Designing a minibinder against an antibiotic biosynthesis monooxygenase

The target is an antibiotic biosynthesis monooxygenase from Streptosporangiaceae, possibly a single domain of the protein. Its binding site spans strands, helices and loops, mixing hydrophobic side chains with charged ones and accessible backbone. All structures and binding effects described here are calculated, and none is measured.

Target sequence: MLRVSVSKVRPEQVGRLRAWFAELSGPRRGELLATFVDEGVRHETVLLVPTSDGPLMVYVMEEEDPARSIAAFRDSAHPVDADHRAVLSAAFMGVAEYEVLLDVPAEPPADLSTGPSAEPPAARPSRPPAGGAAPGTP

The starting design is a helical minibinder of 71 residues: MEKVTEKEIEELKEAKEILSALAKKKGDNGDIYFLVNELQSAVRLAKSGDFSKEDFKKLIEEFEKVVEENQ

This is the structural model for those sequences.
């Protein structure tokens, strides 16, 4: 499942955010990957988006169960997650509102196919999957 | 999984707005904005049927704790 979050961040914290994510992609990458196992994360992408009204930070998370992953990160005792939460707490100054215009998974959610009375997804997407990814599933 | 109701979705939205207003009043507000971000995600998940009543109960308990700690 994809989860997207869009946050307003303090302009003075952008340097620290960049240094932090460089650290996660480099010397602390192994620690980050260990958290993915415990939290059910398959792919984490973080964008910094400069705008005329200030910087936005966008998380795009591929997660088995986003509600579980959010709670697991909040409650995590991993030192890398404690440091991550501290970086975010220093940087956050709000959330950006957004409207979801399209959210169509290429494959049906597994729980739709597990109940005896559950309906299978009605149709294959009418749109060609030319830009579609083949996401890994654990 | 027992899904949250439309009323419960509105409670999540209201919790988000309450915490956003509280954060603007506080000088040390990073933890409040962390929970605001979680509430925004929860509203989205609830609208798509991916947020259970158990998840709702846990998140509302955290919201109430943060409000009480920052009155």
């Amino acid at each position: 499942m994809l989860r997207v979050s869009v946050s307003k961040v303090r302009p003075e914290q952008v340097g620290r955010l960049r240094a932090w994510f460089a650290e996660l992609s480099g010397p602390r990458r192994g620690e980050l990957l260990a958290t993915f196992v415990d939290e059910g994360v398959r792919h984490e992408t973080v964008l910094l988006v400069p705008t005329s009204d200030g910087p936005l930070m966008v998380y795009v998370m591929e997660e088995e169960d986003p509600a579980r992953s959010i709670a697991a990160f909040r409650d995590s005792a991993h030192p890398v997650d404690a440091d991550h939460r501290a970086v975010l707490s220093a940087a956050f100054m709000g959330v950006a509102e957004y409207e979801v215009l399209l959210d169509v998974p290429a494959e049906p959610p597994a729980d739709l196919s597990t109940g005896p009375s559950a309906e299978p997804p009605a149709a294959r997407p009418s749109r060609p999957p030319a830009g579609g990814a083949a996401p890994g599933t654990p | 999984m027992e899904k949250v109701t439309e009323k419960e979705i509105e409670e999540l939205k209201e919790a988000k707005e309450i915490l956003s207003a509280l954060a603007k009043k506080k000088g040390d507000n990073g933890d409040i904005y962390f929970l605001v971000n979680e509430l925004q995600s929860a509203v989205r998940l609830a609208k798509s049927g991916d947020f259970s009543k158990e998840d709702f109960k846990k998140l509302i308990e955290e919201f109430e704790k943060v409000v009480e700690e920052n009155q």

The binder meets the site mainly through its second helix. There, Tyr33, Phe34 and Val36 cover hydrophobic target residues including Phe73, Leu88, Phe92, Met93 and Val95, while Glu38 and Arg44 form salt bridges with the target's Arg74 and Asp103. Each mutant alters the running best, initially this design, and is compared with it.

The first mutant changes asparagine 29 to tyrosine and glutamate 38 to threonine, for a predicted loss. Tyr29 trades a hydrogen bond to target Arg10 for packing on Phe92 and Met93. Thr38 still touches target Ile70 but, being short and neutral, cannot keep the Arg74 salt bridge. The binder shifts, and its Asp31 and Gln40 lose hydrogen bonds too.

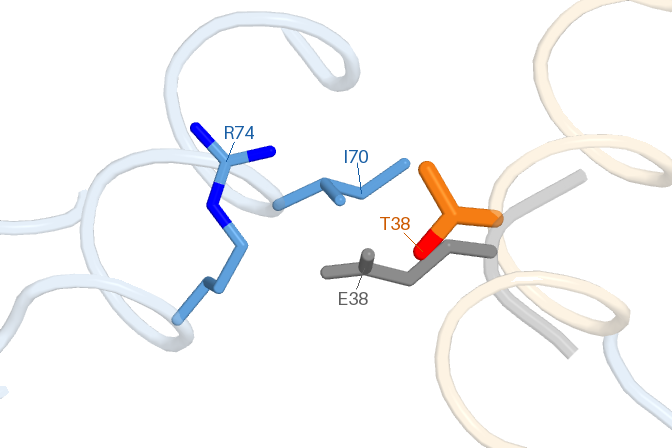
Glutamate 38 to threonine near Ile70 and Arg74, with the old side chain gray, the new one orange and target residues blue. These views use one predicted model apiece and draw its polar contacts as dashes; the text counts only contacts that most of the models share.

Phenylalanine 34 to tyrosine is expected to hurt. The ring still lies against target Phe73, Leu88 and Phe92, but loses Arg85 as the binder moves. This largely hydrophobic patch probably accommodates the added hydroxyl poorly.

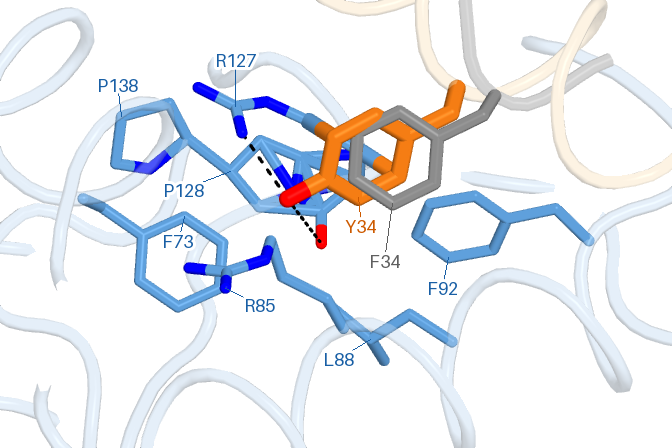
Phenylalanine 34 to tyrosine, with target Phe73, Arg85, Leu88 and Phe92.

With glutamate 38 to leucine and glutamine 40 to glutamate, the modelled interface deteriorates. Leu38 packs against target Ile70 and Arg74 without pairing charges. Glu40 loses both target Val95 and the hydrogen bond to the Ala96 backbone, plausibly because a carboxylate cannot donate one as an amide does. A new bond from binder Arg44 to the target's Tyr98 backbone does not compensate.

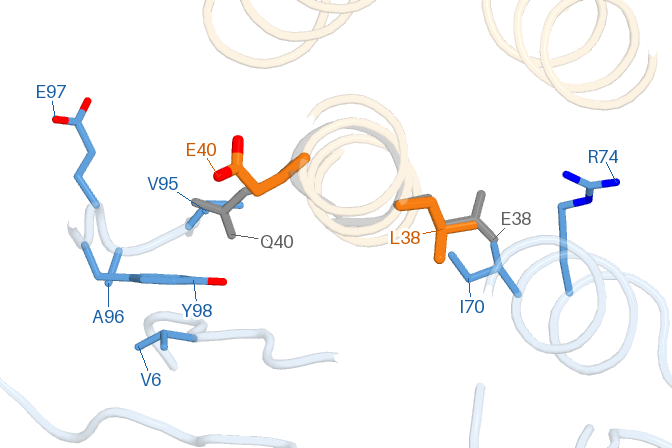
Glutamate 38 to leucine and glutamine 40 to glutamate, with target Ile70, Arg74, Val95 and Ala96.

Arginine 44 to methionine with aspartate 50 to lysine leaves the modelled interface about as good as before, and the starting design stays. Met44 keeps target Tyr98 while giving up Val100 and the Asp103 salt bridge. Lys50 touches target Met1 as the aspartate did. That salt bridge may be dispensable, unless the lysine masks its loss.

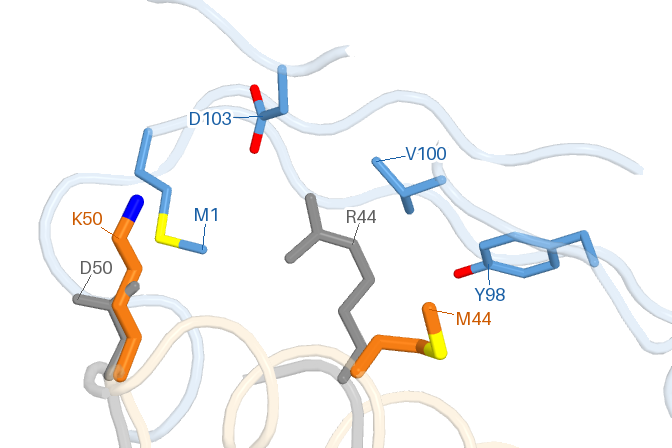
Arginine 44 to methionine and aspartate 50 to lysine, with target Met1, Tyr98, Val100 and Asp103.

Combining glycine 30 to serine with tyrosine 33 to leucine brings a large predicted loss. The mutant cannot be placed reliably on the target. Gly30 only grazed target Ser89, whereas Tyr33 covered Phe92, Met93 and Gly94 and hydrogen-bonded to the Met93 backbone. Losing the ring is a likely cause, though serine could also crowd the approach.

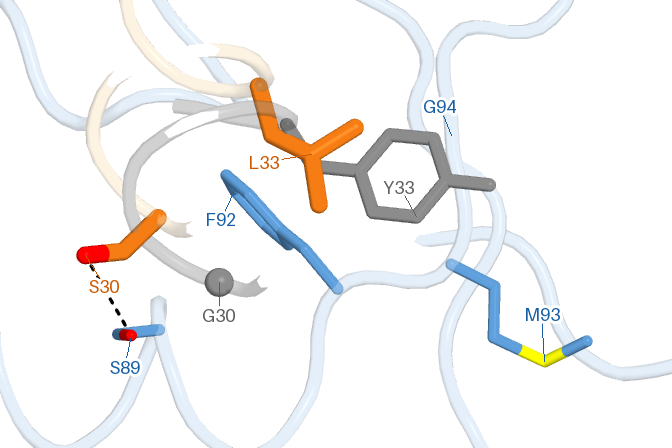
Tyrosine 33 to leucine and glycine 30 to serine, with target Ser89, Phe92, Met93 and Gly94.

Glutamate 38 to leucine, now with arginine 44 to asparagine, is expected to hurt. Leu38 retains only target Ile70, and Asn44 replaces its packing with a hydrogen bond to target Tyr98. The salt bridges to Arg74 and Asp103 disappear together, and the displaced binder also loses Tyr33's hydrogen bond and Asp55's contact with target Ala67.

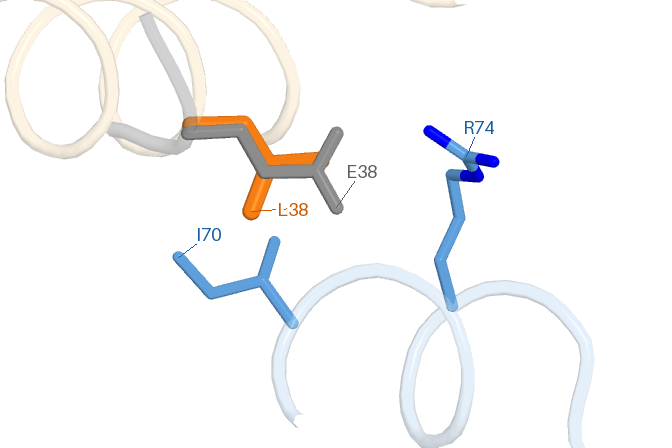
Glutamate 38 to leucine, with target Ile70 and Arg74.

Aspartate 55 to histidine and glutamate 62 to valine give a predicted gain, and this mutant becomes the running best. Both sit in the binder's third helix. His55 reaches target Arg68 as well as Ala67, and Val62 packs against target Arg74, where the glutamate had no lasting contact. Binder Glu17 also no longer sits close to the like-charged target Glu97. Broader packing may explain the gain, but neither mutation is tested alone.

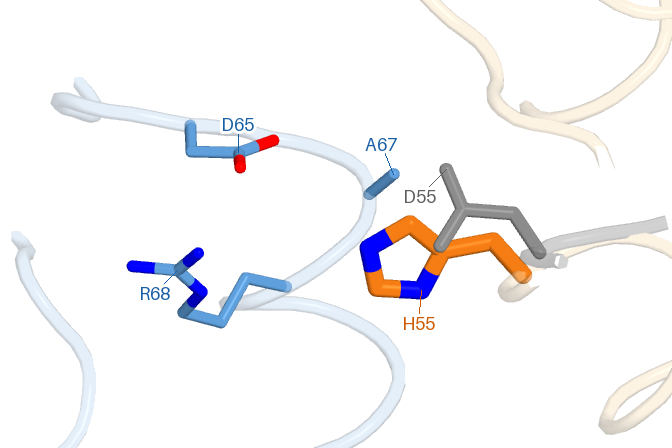
Aspartate 55 to histidine, with target Asp65, Ala67 and Arg68.

The modelled interface deteriorates with tyrosine 33 to proline and asparagine 37 to methionine. Pro33 keeps only target Phe92, and Met37 packs there too, abandoning Val95 and the hydrogen bond to Ser7. The binder shifts: its Gly30 gains a backbone hydrogen bond, but Asn29 and Asp31 lose their bonds, and Glu17 again approaches target Glu97.

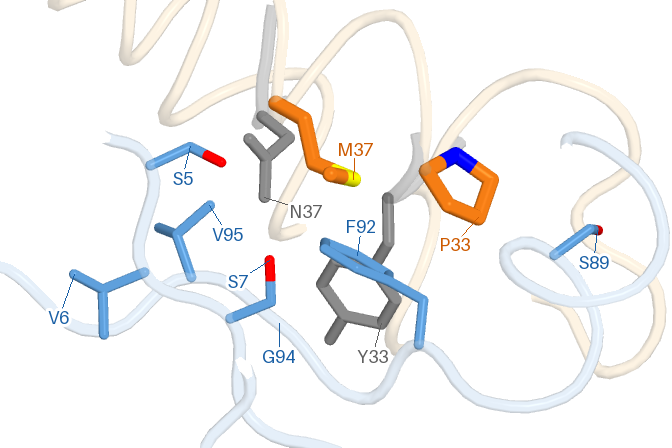
Asparagine 37 to methionine and tyrosine 33 to proline, with target Ser7, Phe92, Gly94 and Val95.

Asparagine 29 to glutamate together with asparagine 37 to phenylalanine is expected to hurt badly. Glu29 loses the hydrogen bond to target Arg10 and merely brushes Ser89. Phe37 packs on target Ser5 and Phe92 but cannot bond to Ser7. As with methionine, hydrophobic bulk seems a poor exchange for this small amide, although both results involve a second mutation.

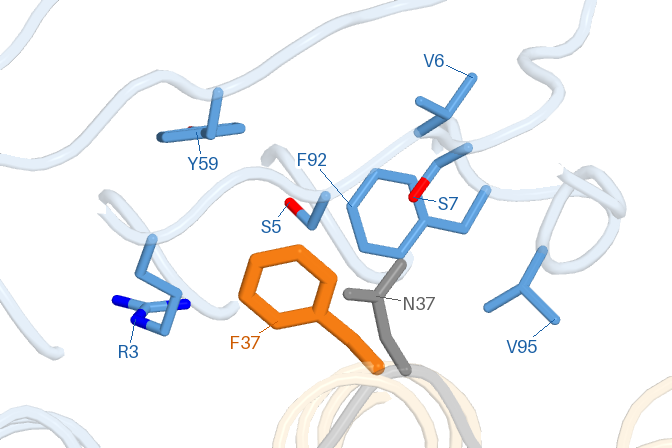
Asparagine 37 to phenylalanine, with target Ser5, Ser7, Phe92 and Val95.

Pairing arginine 44 to asparagine with histidine 55 to glutamate yields a predicted loss. The shorter Asn44 gives up target Val100 and Asp103 and scarcely reaches Tyr98 and Ser126. Glu55 keeps target Ala67 but loses Arg68, despite its complementary charge. As the binder moves, its Gln40 comes away from target Val95 and Ala96.

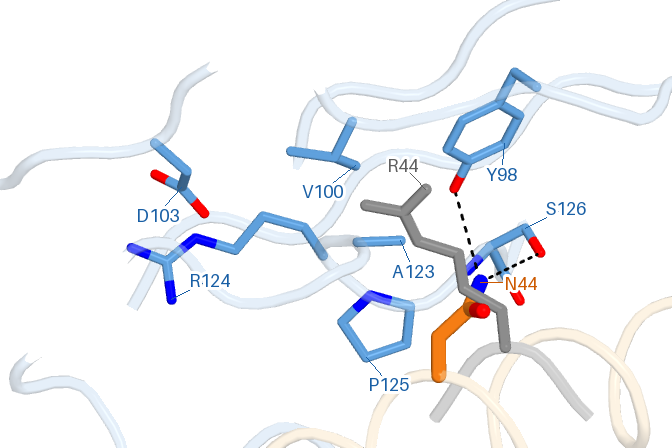
Arginine 44 to asparagine, with target Tyr98, Val100, Asp103 and Ser126.

With serine 20 to isoleucine, the modelled interface improves greatly, giving a new running best. Neither residue makes a lasting target contact from this position in the first helix, so the effect appears indirect. The binder settles differently: the backbones of its Gly27 and Asp28 take over from Asn29 in bonding to target Arg10, and Asp28 packs on Met93, while Gln40 loses target Val95. Isoleucine may firm up the binder's own helix packing, though the contacts do not establish this.

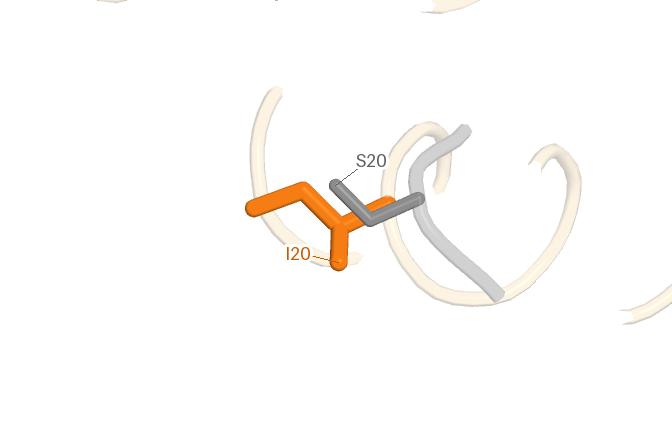
Serine 20 to isoleucine, with no target residue near enough to be drawn.

Tyrosine 33 to valine plus lysine 58 to threonine produces a large predicted loss. No dependable binding arrangement emerges. Lys58 had only marginal contact with target Arg74, so suspicion falls on removing the ring that covered target Phe92, Met93 and Gly94.

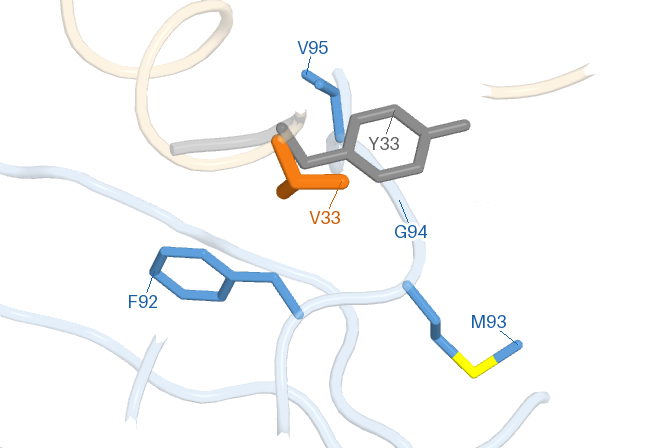
Tyrosine 33 to valine, laid onto the earlier design's pose, with target Phe92, Met93, Gly94 and Val95.

Glycine 30 to histidine with valine 36 to tryptophan is expected to hurt severely. The model again finds no convincing placement. Gly30 lay just against target Ser89 and Phe92, and Val36 packed on Val95. Both replacements are much larger, and either could keep the helix from seating.

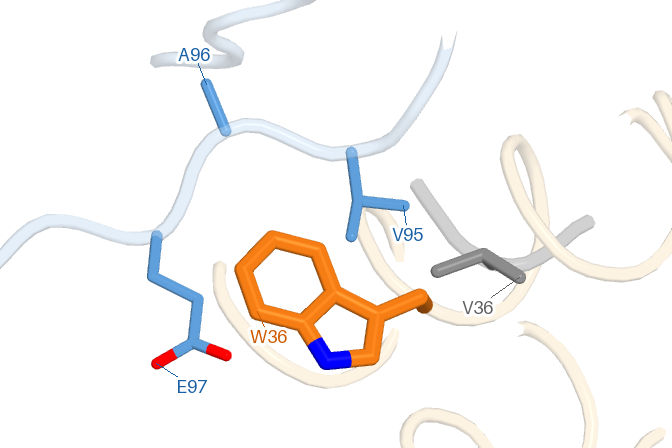
Valine 36 to tryptophan, with target Val95, Ala96 and Glu97.

On its own, arginine 44 to glutamine makes the modelled interface deteriorate sharply. Arginine packed on target Val100, whereas glutamine holds no lasting contact. The binder shifts, losing the Gly27 and Asp28 contacts and reverting to Asn29 for its bond to target Arg10. Since methionine was tolerated in an earlier pair, a long side chain able to pack may matter more here than charge.

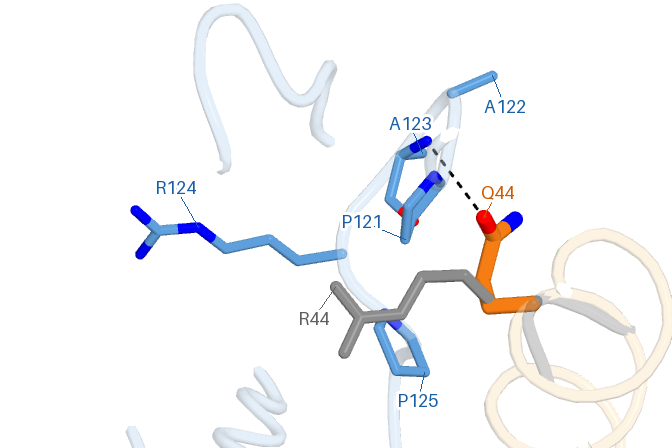
Arginine 44 to glutamine, with the old binder laid onto the new pose, near target Pro121 through Pro125.

Serine 41 to glutamine and serine 48 to lysine are expected to help, and both enter the running best. Ser41 hardly reached target Arg3 and Ile70; the longer Gln41 packs on these and Ser5, and hydrogen-bonds to the Val4 backbone. Lys48 forms a salt bridge with target Asp103 where serine had no steady partner. Binder Arg44 gains packing on target Tyr98, while Gly27 loses its bond to Arg10. Added reach plausibly helps at both positions, though their contributions are not separated.

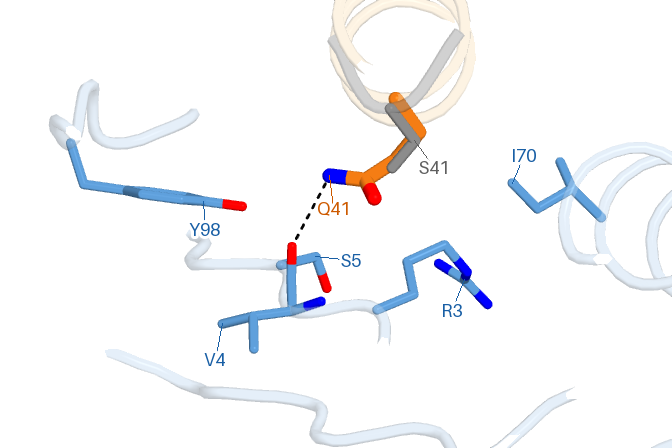
Serine 41 to glutamine, with target Arg3, Val4, Ser5 and Ile70.

Tyrosine 33 to valine, this time alone, brings a large predicted loss. Valine touches target Phe92 and Gly94 but misses Met93, and the binder shifts. This isolates position 33 and suggests that the broad ring supplies coverage that smaller side chains cannot, consistent with the leucine and proline mutants.

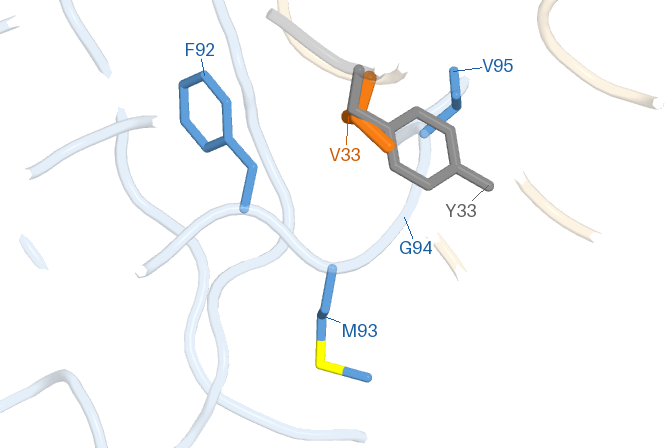
Tyrosine 33 to valine, with target Phe92, Met93, Gly94 and Val95.

The modelled interface improves with aspartate 50 to glutamine and phenylalanine 51 to tyrosine, and the pair is carried forward. These loop residues keep their respective target partners, Met1 and Ala67, while binder Gln41 gains a hydrogen bond to target Arg3. The local contacts do not explain the improvement or show which mutation matters.

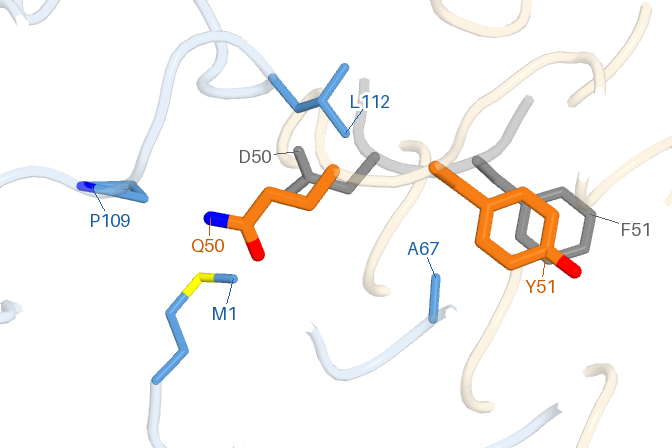
Aspartate 50 to glutamine and phenylalanine 51 to tyrosine, with target Met1, Ala67, Pro109 and Leu112.

Phenylalanine 34 to leucine with glutamate 38 to glutamine is expected to hurt. Leu34 keeps target Leu88 and Phe92 and adds Ser89, but loses Phe73 and Arg85. Gln38 preserves its packing while reducing the salt bridge with target Arg74 to a hydrogen bond, and binder Gln41 loses its bond to Arg3. Both the smaller hydrophobe and the missing charge could contribute.

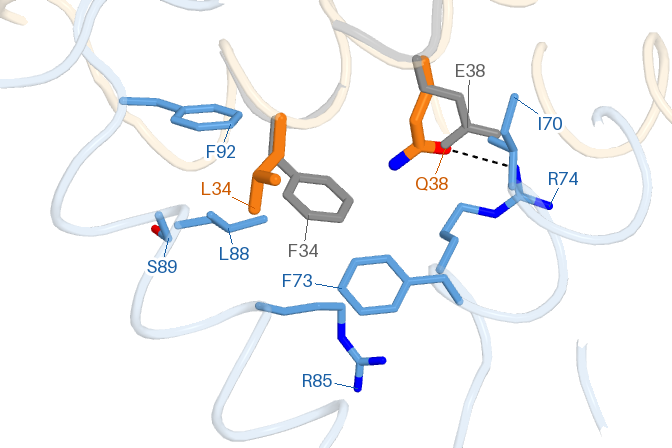
Phenylalanine 34 to leucine and glutamate 38 to glutamine, with target Ile70, Phe73, Arg74, Arg85, Leu88 and Phe92.

Phenylalanine 34 to arginine and glutamate 38 to lysine give a large predicted loss. The binder has no well-defined placement. The mutations probably put one positive charge into the hydrophobic patch near target Arg85 and another against Arg74, replacing attraction with repulsion.

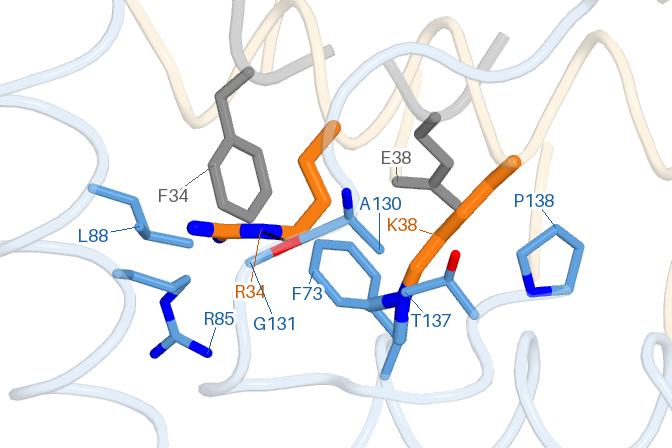
Phenylalanine 34 to arginine and glutamate 38 to lysine, with target Phe73, Arg85 and Leu88.

The best design overall carries Ile20, Gln41, Lys48, Gln50, Tyr51, His55 and Val62. It shows a large predicted gain over the start, and its interface is modelled with confidence.

Final sequence: MEKVTEKEIEELKEAKEILIALAKKKGDNGDIYFLVNELQQAVRLAKKGQYSKEHFKKLIEVFEKVVEENQ

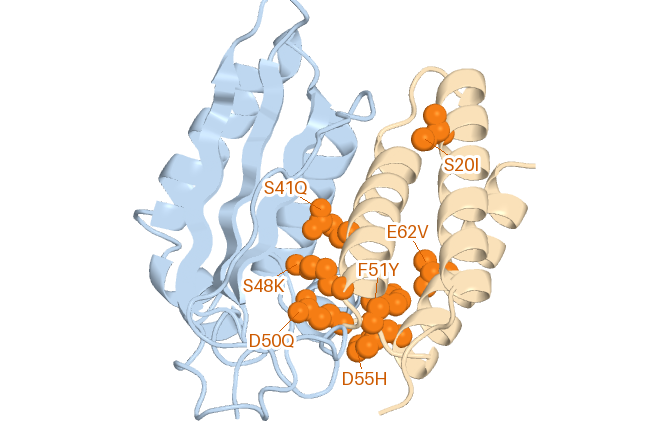
The whole final complex, with the target pale blue, the binder pale orange and side chains that differ from the start as orange spheres.

The predictions favor a binder whose second helix presents tyrosine at 33 over target Phe92, Met93 and Gly94, and phenylalanine at 34 against Phe73, Arg85, Leu88 and Phe92. Position 44 appears to need a long side chain that packs near target Tyr98 and Val100. Single mutations support each of these preferences. Paired mutations suggest, less firmly, keeping glycine at 30, a compact hydrophobe at 36 for target Val95, asparagine at 37 for Ser7, glutamate at 38 for Arg74 and glutamine at 40 for the Ala96 backbone.

Around that core, the predictions favor glutamine at 41 reaching the target's first strand and lysine at 48 facing Asp103. Gln50 and Tyr51 are favored as a pair, as are His55 and Val62, together covering target Met1, Ala67 and Arg74. Isoleucine at 20 is strongly favored despite lying outside the interface. The changes to avoid, on this computed evidence, are smaller side chains at 33, a hydroxyl or positive charge at 34, added bulk at 30, 36 or 37, removal or reversal of the charge at 38, and shorter polar residues at 44.